Designing a minibinder against a Bacteroidaceae lactoylglutathione lyase

The site on this lactoylglutathione lyase from Bacteroidaceae posed a problem of mixed chemistry. Aliphatic and aromatic side chains lay among glutamates, glutamines and exposed loop backbone, so a 67-residue helical minibinder had to cover nonpolar surface without burying polar groups unpartnered. All structures and binding outcomes described here were computed, and none was measured.

Target sequence: MLNEILFHHVGYVVADIRLSAAQFAQLGYVAGEILYDEGLQVELCYLTKEGAPLVELVHQLQSGSLEASLLHANGVMPYHLAYEALGFDKACEELLAQGYERLFAPVQVGALQGIRICYFHHPDAGYIELIEKR

Starting binder sequence: MSNFSPEDRATVRQYEEDIAEAKRKLERAIADGEPEHSVGMYRQGVNWLQANLANFIADVERELAAQ

Modelled complex:
Amino acid sequence: MLNEILFHHVGYVVADIRLSAAQFAQLGYVAGEILYDEGLQVELCYLTKEGAPLVELVHQLQSGSLEASLLHANGVMPYHLAYEALGFDKACEELLAQGYERLFAPVQVGALQGIRICYFHHPDAGYIELIEKR
Amino acid sequence: MSNFSPEDRATVRQYEEDIAEAKRKLERAIADGEPEHSVGMYRQGVNWLQANLANFIADVERELAAQ
Repeated sequence: MLNEILFHHVGYVVADIRLSAAQFAQLGYVAGEILYDEGLQVELCYLTKEGAPLVELVHQLQSGSLEASLLHANGVMPYHLAYEALGFDKACEELLAQGYERLFAPVQVGALQGIRICYFHHPDAGYIELIEKR
Repeated sequence: MSNFSPEDRATVRQYEEDIAEAKRKLERAIADGEPEHSVGMYRQGVNWLQANLANFIADVERELAAQ
């Protein structure tokens, strides 16, 4: 059962992390450090506000990516929900059993201490990210 | 990679299998005319897994050079 996953963040695709963080600051969010993963060519920044869900700003530098495509078509927008899972492999298997499609095998994110993530898609849920909780 | 341990060689093979699967999904999505964002996610999977493999190989080579 997926009751062992915990909501982690709303992911936002952005063109410029600093500009977007400044706009969220007007809504009361505090920006963390901008994290850069050279291998994945992605910049990340977590925004916090007491009583609100965590927001992850994502700037993907690679062309032809999901983020580049969404940004081109729609501009800055939320695009995924992410959940932490203590039993990461089991949670992945449970999503597959529920009819989700795993988009690719789990990937380690060096900028986040090598934790594993994986993206799933379901036509009635959109994009869901699972994050390994250590 | 002839100097890699059996365990490290198995890890490389797993990455290669995962990358091959990601490439098949990408090719299928293109052939099926899936939306550009869906194709982009599969392409990102290929690129990200390739980066993970490259980092793993570099780490193993660094460890071997330090022995």

The starting binder met the target mainly through its second helix. Each variant was made from the working design, meaning the best design up to that point, and was compared with it.

The first variant was Tyr42Ile, in the binder's second helix. The tyrosine had hydrogen-bonded to target Glu101 and packed against both that residue and Leu103. The substitution seemed not to matter for predicted binding, and it was not kept. Isoleucine made no steady contact with the target, while binder Gln44 and Asn47 picked up hydrogen bonds elsewhere. The tyrosine's contacts were apparently dispensable, or were offset by those small adjustments.

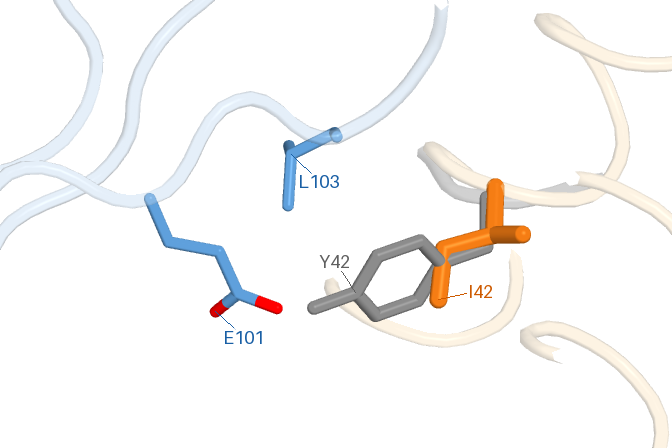
Tyr42Ile beside target Glu101 and Leu103, with the old side chain in gray, the new one in orange and target residues in blue. These views use one predicted model apiece and draw its polar contacts as dashes; the text goes by what most predictions agree on, which may be fewer bonds.

Ser38Leu, in the same helix, replaced a serine that only grazed target Tyr127. Relative to the working design, it made the predicted interaction stronger, and it was carried forward. Leucine packed against His121 and Tyr127 on the target's strands, probably covering ring surfaces that the short, polar serine could hardly reach. New hydrogen bonds also appeared, from the binder's His37 backbone to target Ser69, from Gln44 to the target's Leu66 backbone, and from Asn47 to target Gln62.

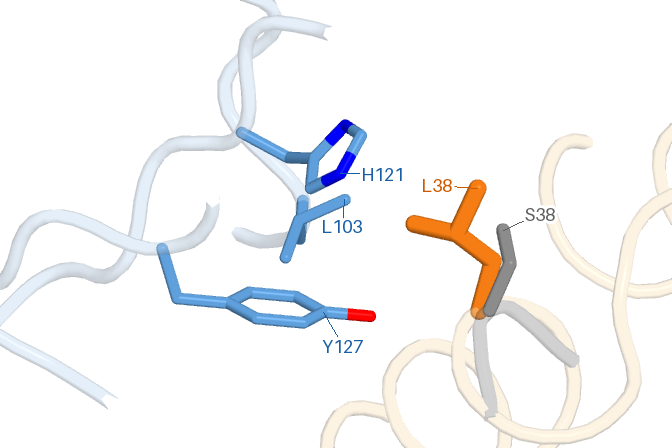
Ser38Leu with target Leu103, His121 and Tyr127.

Next door, His37Ser replaced a binder histidine that packed on target Leu66 and Tyr127, hydrogen-bonded to Tyr127, and reached Ser69 through its backbone. The model estimated that the substitution diminished binding, so histidine stayed. Serine only brushed those same residues. The imidazole ring had offered both a flat packing surface and a polar group at the right distance, and serine was likely too short to supply either.

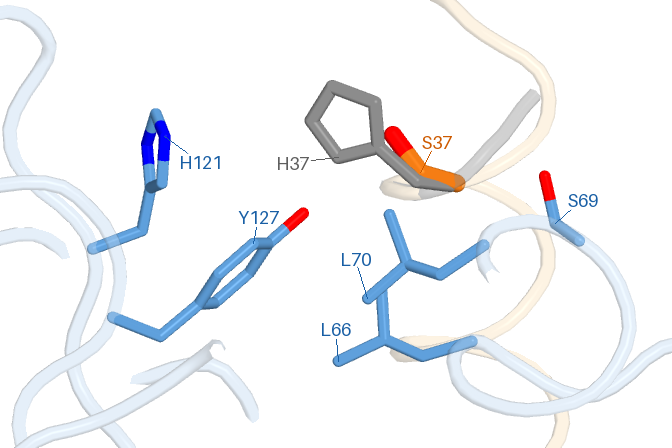
His37Ser with target Leu66, Ser69, Leu70 and Tyr127.

Asp32Glu lengthened an acidic side chain in the binder's first helix that had no steady contact with the target. It appeared to have no bearing on predicted binding and was set aside. Glutamate made no lasting contact either, as might be expected when the same charge is kept at a position away from the interface.

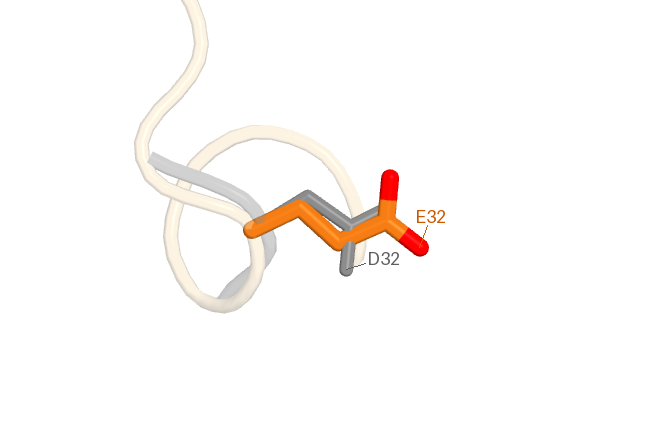
Asp32Glu, with no target residue close enough to be drawn.

Trp48Leu altered a second-helix residue that packed on target Leu40, Phe104 and Val107 and hydrogen-bonded to the Leu40 backbone. Against the working design, the computed interaction was far weaker, and tryptophan was retained. Leucine still touched the same nonpolar residues, but the hydrogen bond was gone, as was the packing of binder Asn47 on target Gln62 and of binder Ala51 on target Gly39. Nonpolar character alone was evidently insufficient. The indole's broad face, its NH donor, or both probably seated this part of the helix.

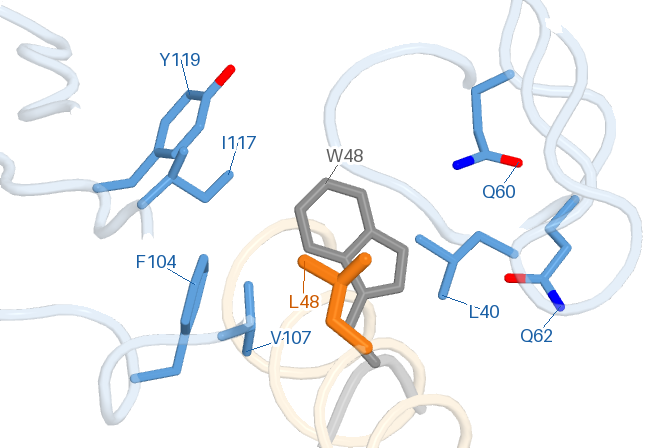
Trp48Leu with target Leu40, Phe104 and Val107.

Gln44Phe, one turn earlier, replaced a binder glutamine that hydrogen-bonded to target Glu67 and the backbone of Leu66. The model estimated a large loss of binding, and the variant was dropped. Phenylalanine packed on target Phe104, while binder Met41 lost its own contact with that ring and binder Phe56 and Asp59 came against target Leu112. This suggested a shifted pose. A ring unable to replace the amide's hydrogen bonds may have both stranded the target's polar groups and displaced the helix.

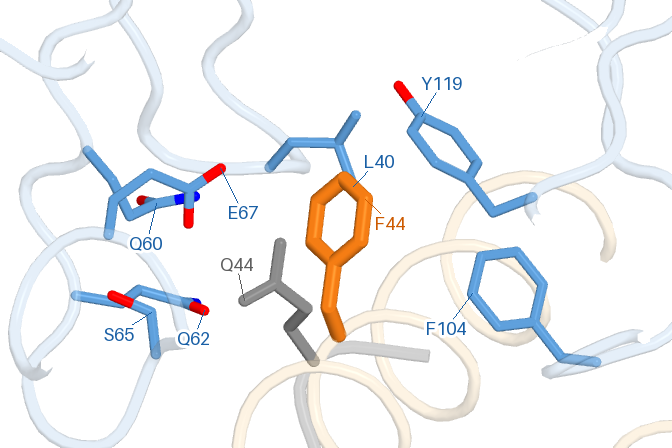
Gln44Phe with target Ser65, Glu67 and Phe104.

Asn47Ala shortened a second-helix side chain that packed on target Gln62 and hydrogen-bonded to it. The substitution seemed to leave predicted binding where it was, and asparagine remained. Alanine scarcely reached Gln62, and the bond from the binder's His37 backbone to target Ser69 also lapsed. Neither interaction appeared to be worth much, perhaps because water could serve those polar groups about as well.

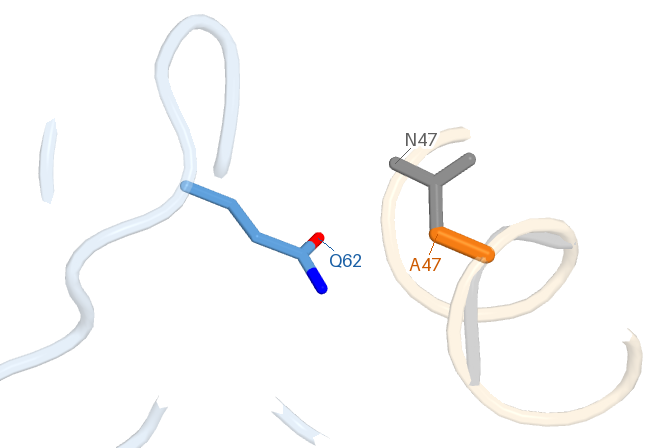
Asn47Ala with target Gln62.

Ala51Ile enlarged a residue farther along the helix, where the binder's methyl group rested on Gly39 in a target loop. Compared with the working design, it made the modelled interaction much weaker and was discarded. Isoleucine still lay on Gly39 and found no new partner, while binder Asn47 lost its packing on target Gln62. That loss was an unlikely explanation, given the result with Asn47Ala. Glycine lets a helix approach closely, and the branched side chain probably held the two backbones apart.

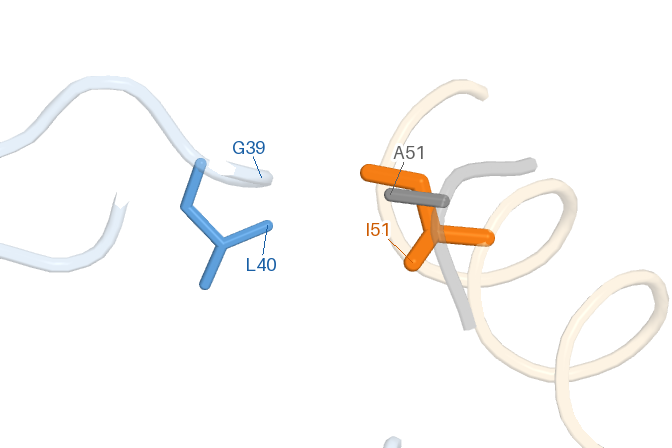
Ala51Ile with target Gly39 and Leu40.

Tyr42Gln returned to the binder tyrosine that lay on target Leu103 and both packed on and hydrogen-bonded to Glu101. The model estimated no real change in binding, so the working design stood. Glutamine kept the packing on Leu103 but did not engage Glu101. Taken with the isoleucine variant, this suggested that the position needed neither an aromatic ring nor a bond to the glutamate.

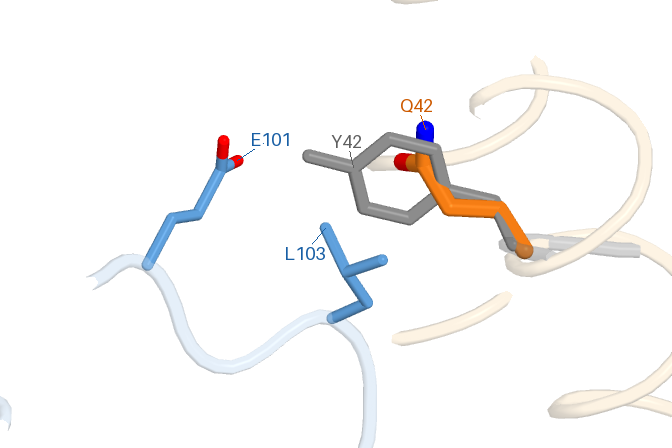
Tyr42Gln with target Glu101 and Leu103.

Met41Ile changed a second-helix methionine that reached across target Leu66, Leu103, Phe104, Tyr119 and Tyr127. It seemed to make little difference to predicted binding and was not adopted. Isoleucine lost Tyr119 but preserved the rest of the packing. The extra reach of methionine apparently brought no net advantage over a branched side chain of similar bulk.

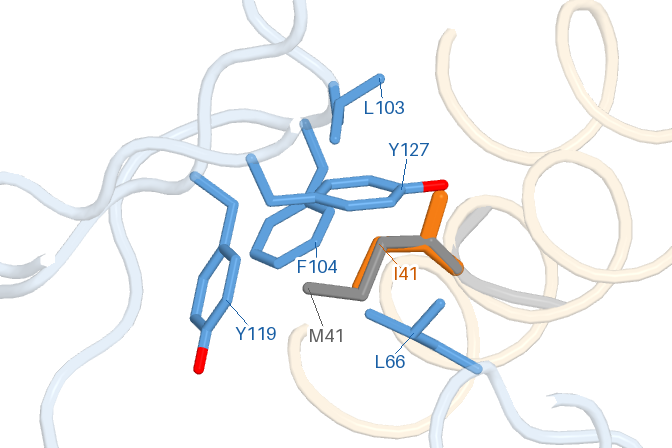
Met41Ile with target Leu66, Leu103, Phe104, Tyr119 and Tyr127.

Arg43Tyr replaced a second-helix arginine that lay against target Gly64 and hydrogen-bonded to its backbone. Relative to the working design, the predicted interaction was neither stronger nor weaker, and arginine stayed. Tyrosine merely skimmed the target loop at Gln62, Ser63 and Gly64, and the link from binder His37 to target Ser69 dropped out again. A flexible arginine's bond to a loop may have contributed too little to be missed.

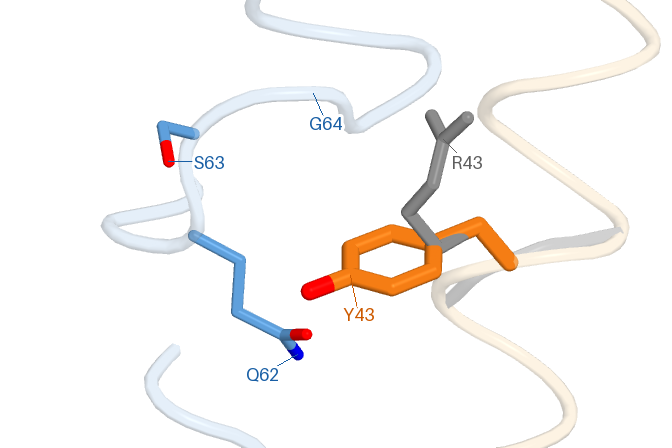
Arg43Tyr with target Gln62, Ser63 and Gly64.

In the binder's first helix, Lys25Arg exchanged a lysine that hydrogen-bonded to the backbone of target Arg102. The model put binding at about the same level, and the substitution was not taken up. Arginine formed a salt bridge with target Glu101 in place of the backbone bond. One polar interaction had presumably been traded for another of similar value.

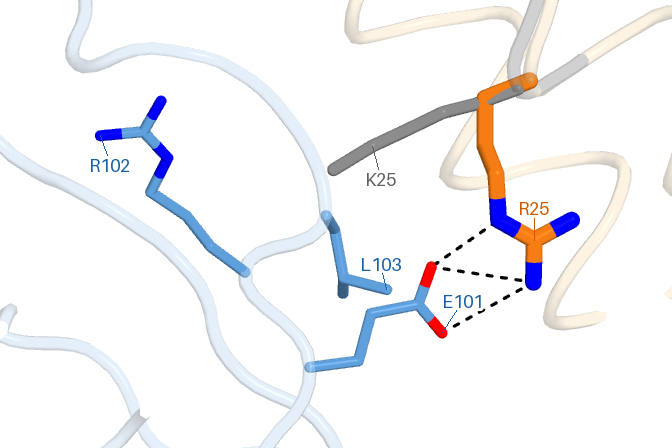
Lys25Arg with target Glu101 and Arg102.

Leu38Arg put a charge where the binder's leucine packed on target His121 and Tyr127. It seemed to hurt predicted binding, so leucine was kept. Arginine still packed on Tyr127 and made a salt bridge with target Glu101, but it gave up His121. The ion pair probably did not repay the lost nonpolar contact and the cost of drawing a charge partly out of water. Of the residues tried here, leucine best suited the target's rings.

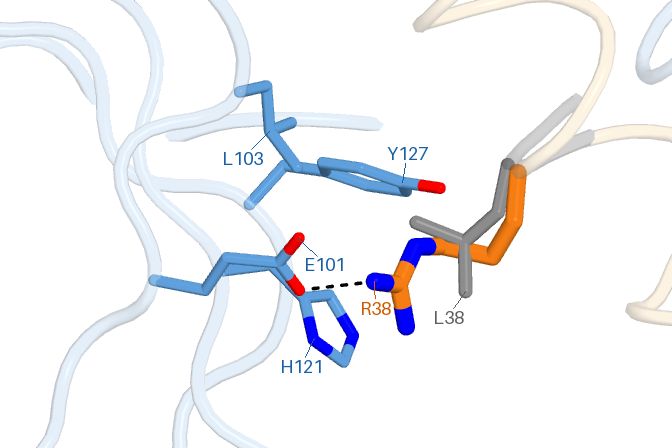
Leu38Arg with target Glu101, His121 and Tyr127.

Trp48Ile revisited the binder tryptophan that sat on target Leu40, Phe104 and Val107 and bonded to the Leu40 backbone. The predicted interaction was far weaker than that of the working design, which was left unchanged. The complex could not be modelled with confidence, so no new contacts could be assigned. Like leucine, isoleucine lacked both the indole's area and its donor, and the two variants could not separate those roles.

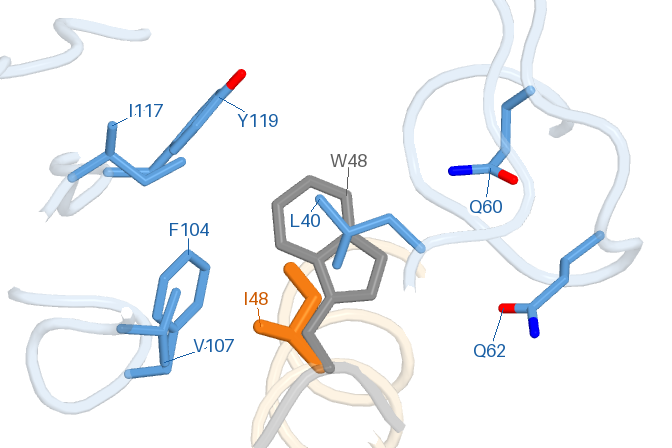
Trp48Ile with target Leu40, Phe104 and Val107.

Met41Ala cut back to a methyl group the binder side chain that spanned target Leu66, Leu103, Phe104, Tyr119 and Tyr127. The model estimated that it boosted binding, and it joined Ser38Leu in the working design. Alanine packed only on Leu66. Binder His37 exchanged its contacts with target Leu66 and Ser69 for packing on Leu70, and binder Lys25 gained a salt bridge with target Glu101, though it also came near the like charge of Arg102. The contacts alone did not explain the gain. Possibly a small residue let the helix settle more comfortably than either methionine or isoleucine allowed.

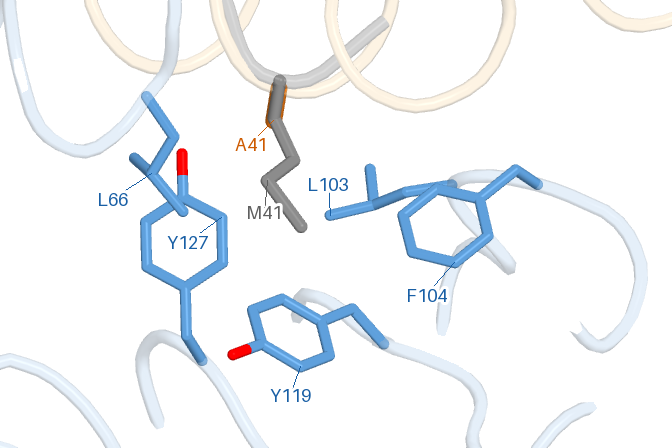
Met41Ala with target Leu66, Leu103, Phe104, Tyr119 and Tyr127.

Tyr15Thr replaced a tyrosine in the binder's first helix that made only glancing contact with target Gln108. It seemed immaterial to predicted binding and was not carried forward. Threonine had no steady target contact, and binder Gln44 added some packing on target Ser65. The ring had probably been too peripheral to contribute.

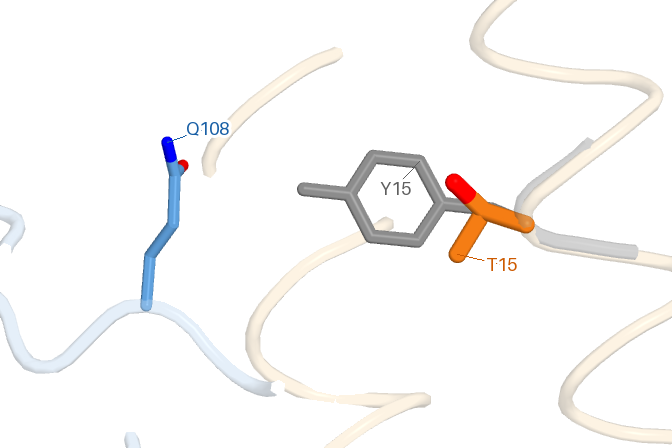
Tyr15Thr with target Gln108.

The best design overall was Ser38Leu/Met41Ala. It was predicted to bind far better than the starting binder, and its interface was modelled with confidence.

Final binder sequence: MSNFSPEDRATVRQYEEDIAEAKRKLERAIADGEPEHLVGAYRQGVNWLQANLANFIADVERELAAQ

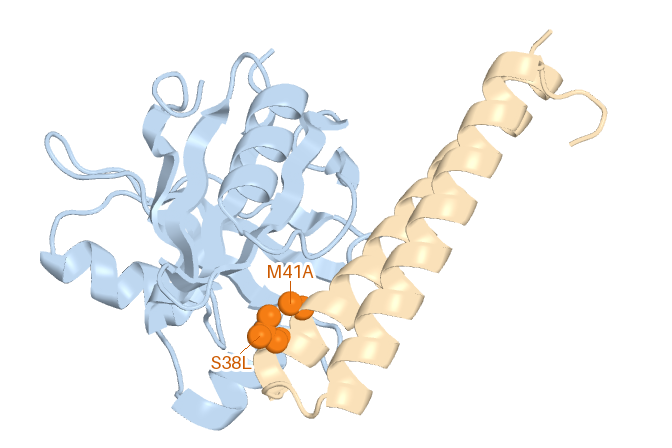
The final complex, with the target in pale blue, the binder in pale orange and the side chains that differ from the start as orange spheres.

For this target, the predictions favored a helix anchored by binder Trp48, packed on target Leu40, Phe104 and Val107 and bonded to the Leu40 backbone, and by binder Gln44, bonded to target Glu67 and the Leu66 backbone. Toward the start of that helix, they favored His37 against target Tyr127 and a nonpolar Leu38 over target His121 and Tyr127. Small side chains did best at binder positions 41 and 51, with alanines facing target Leu66 and Gly39, respectively. Binder positions 15, 25, 32, 42, 43 and 47 tolerated the replacements tried, while Asp18, Leu49 and Asn52 touched the target but went untested. The predictions argued against an aliphatic residue at 48, an aromatic ring at 44, serine at 37, arginine at 38 and added bulk at 51, and they suggested that fit mattered more than how many target residues a side chain touched.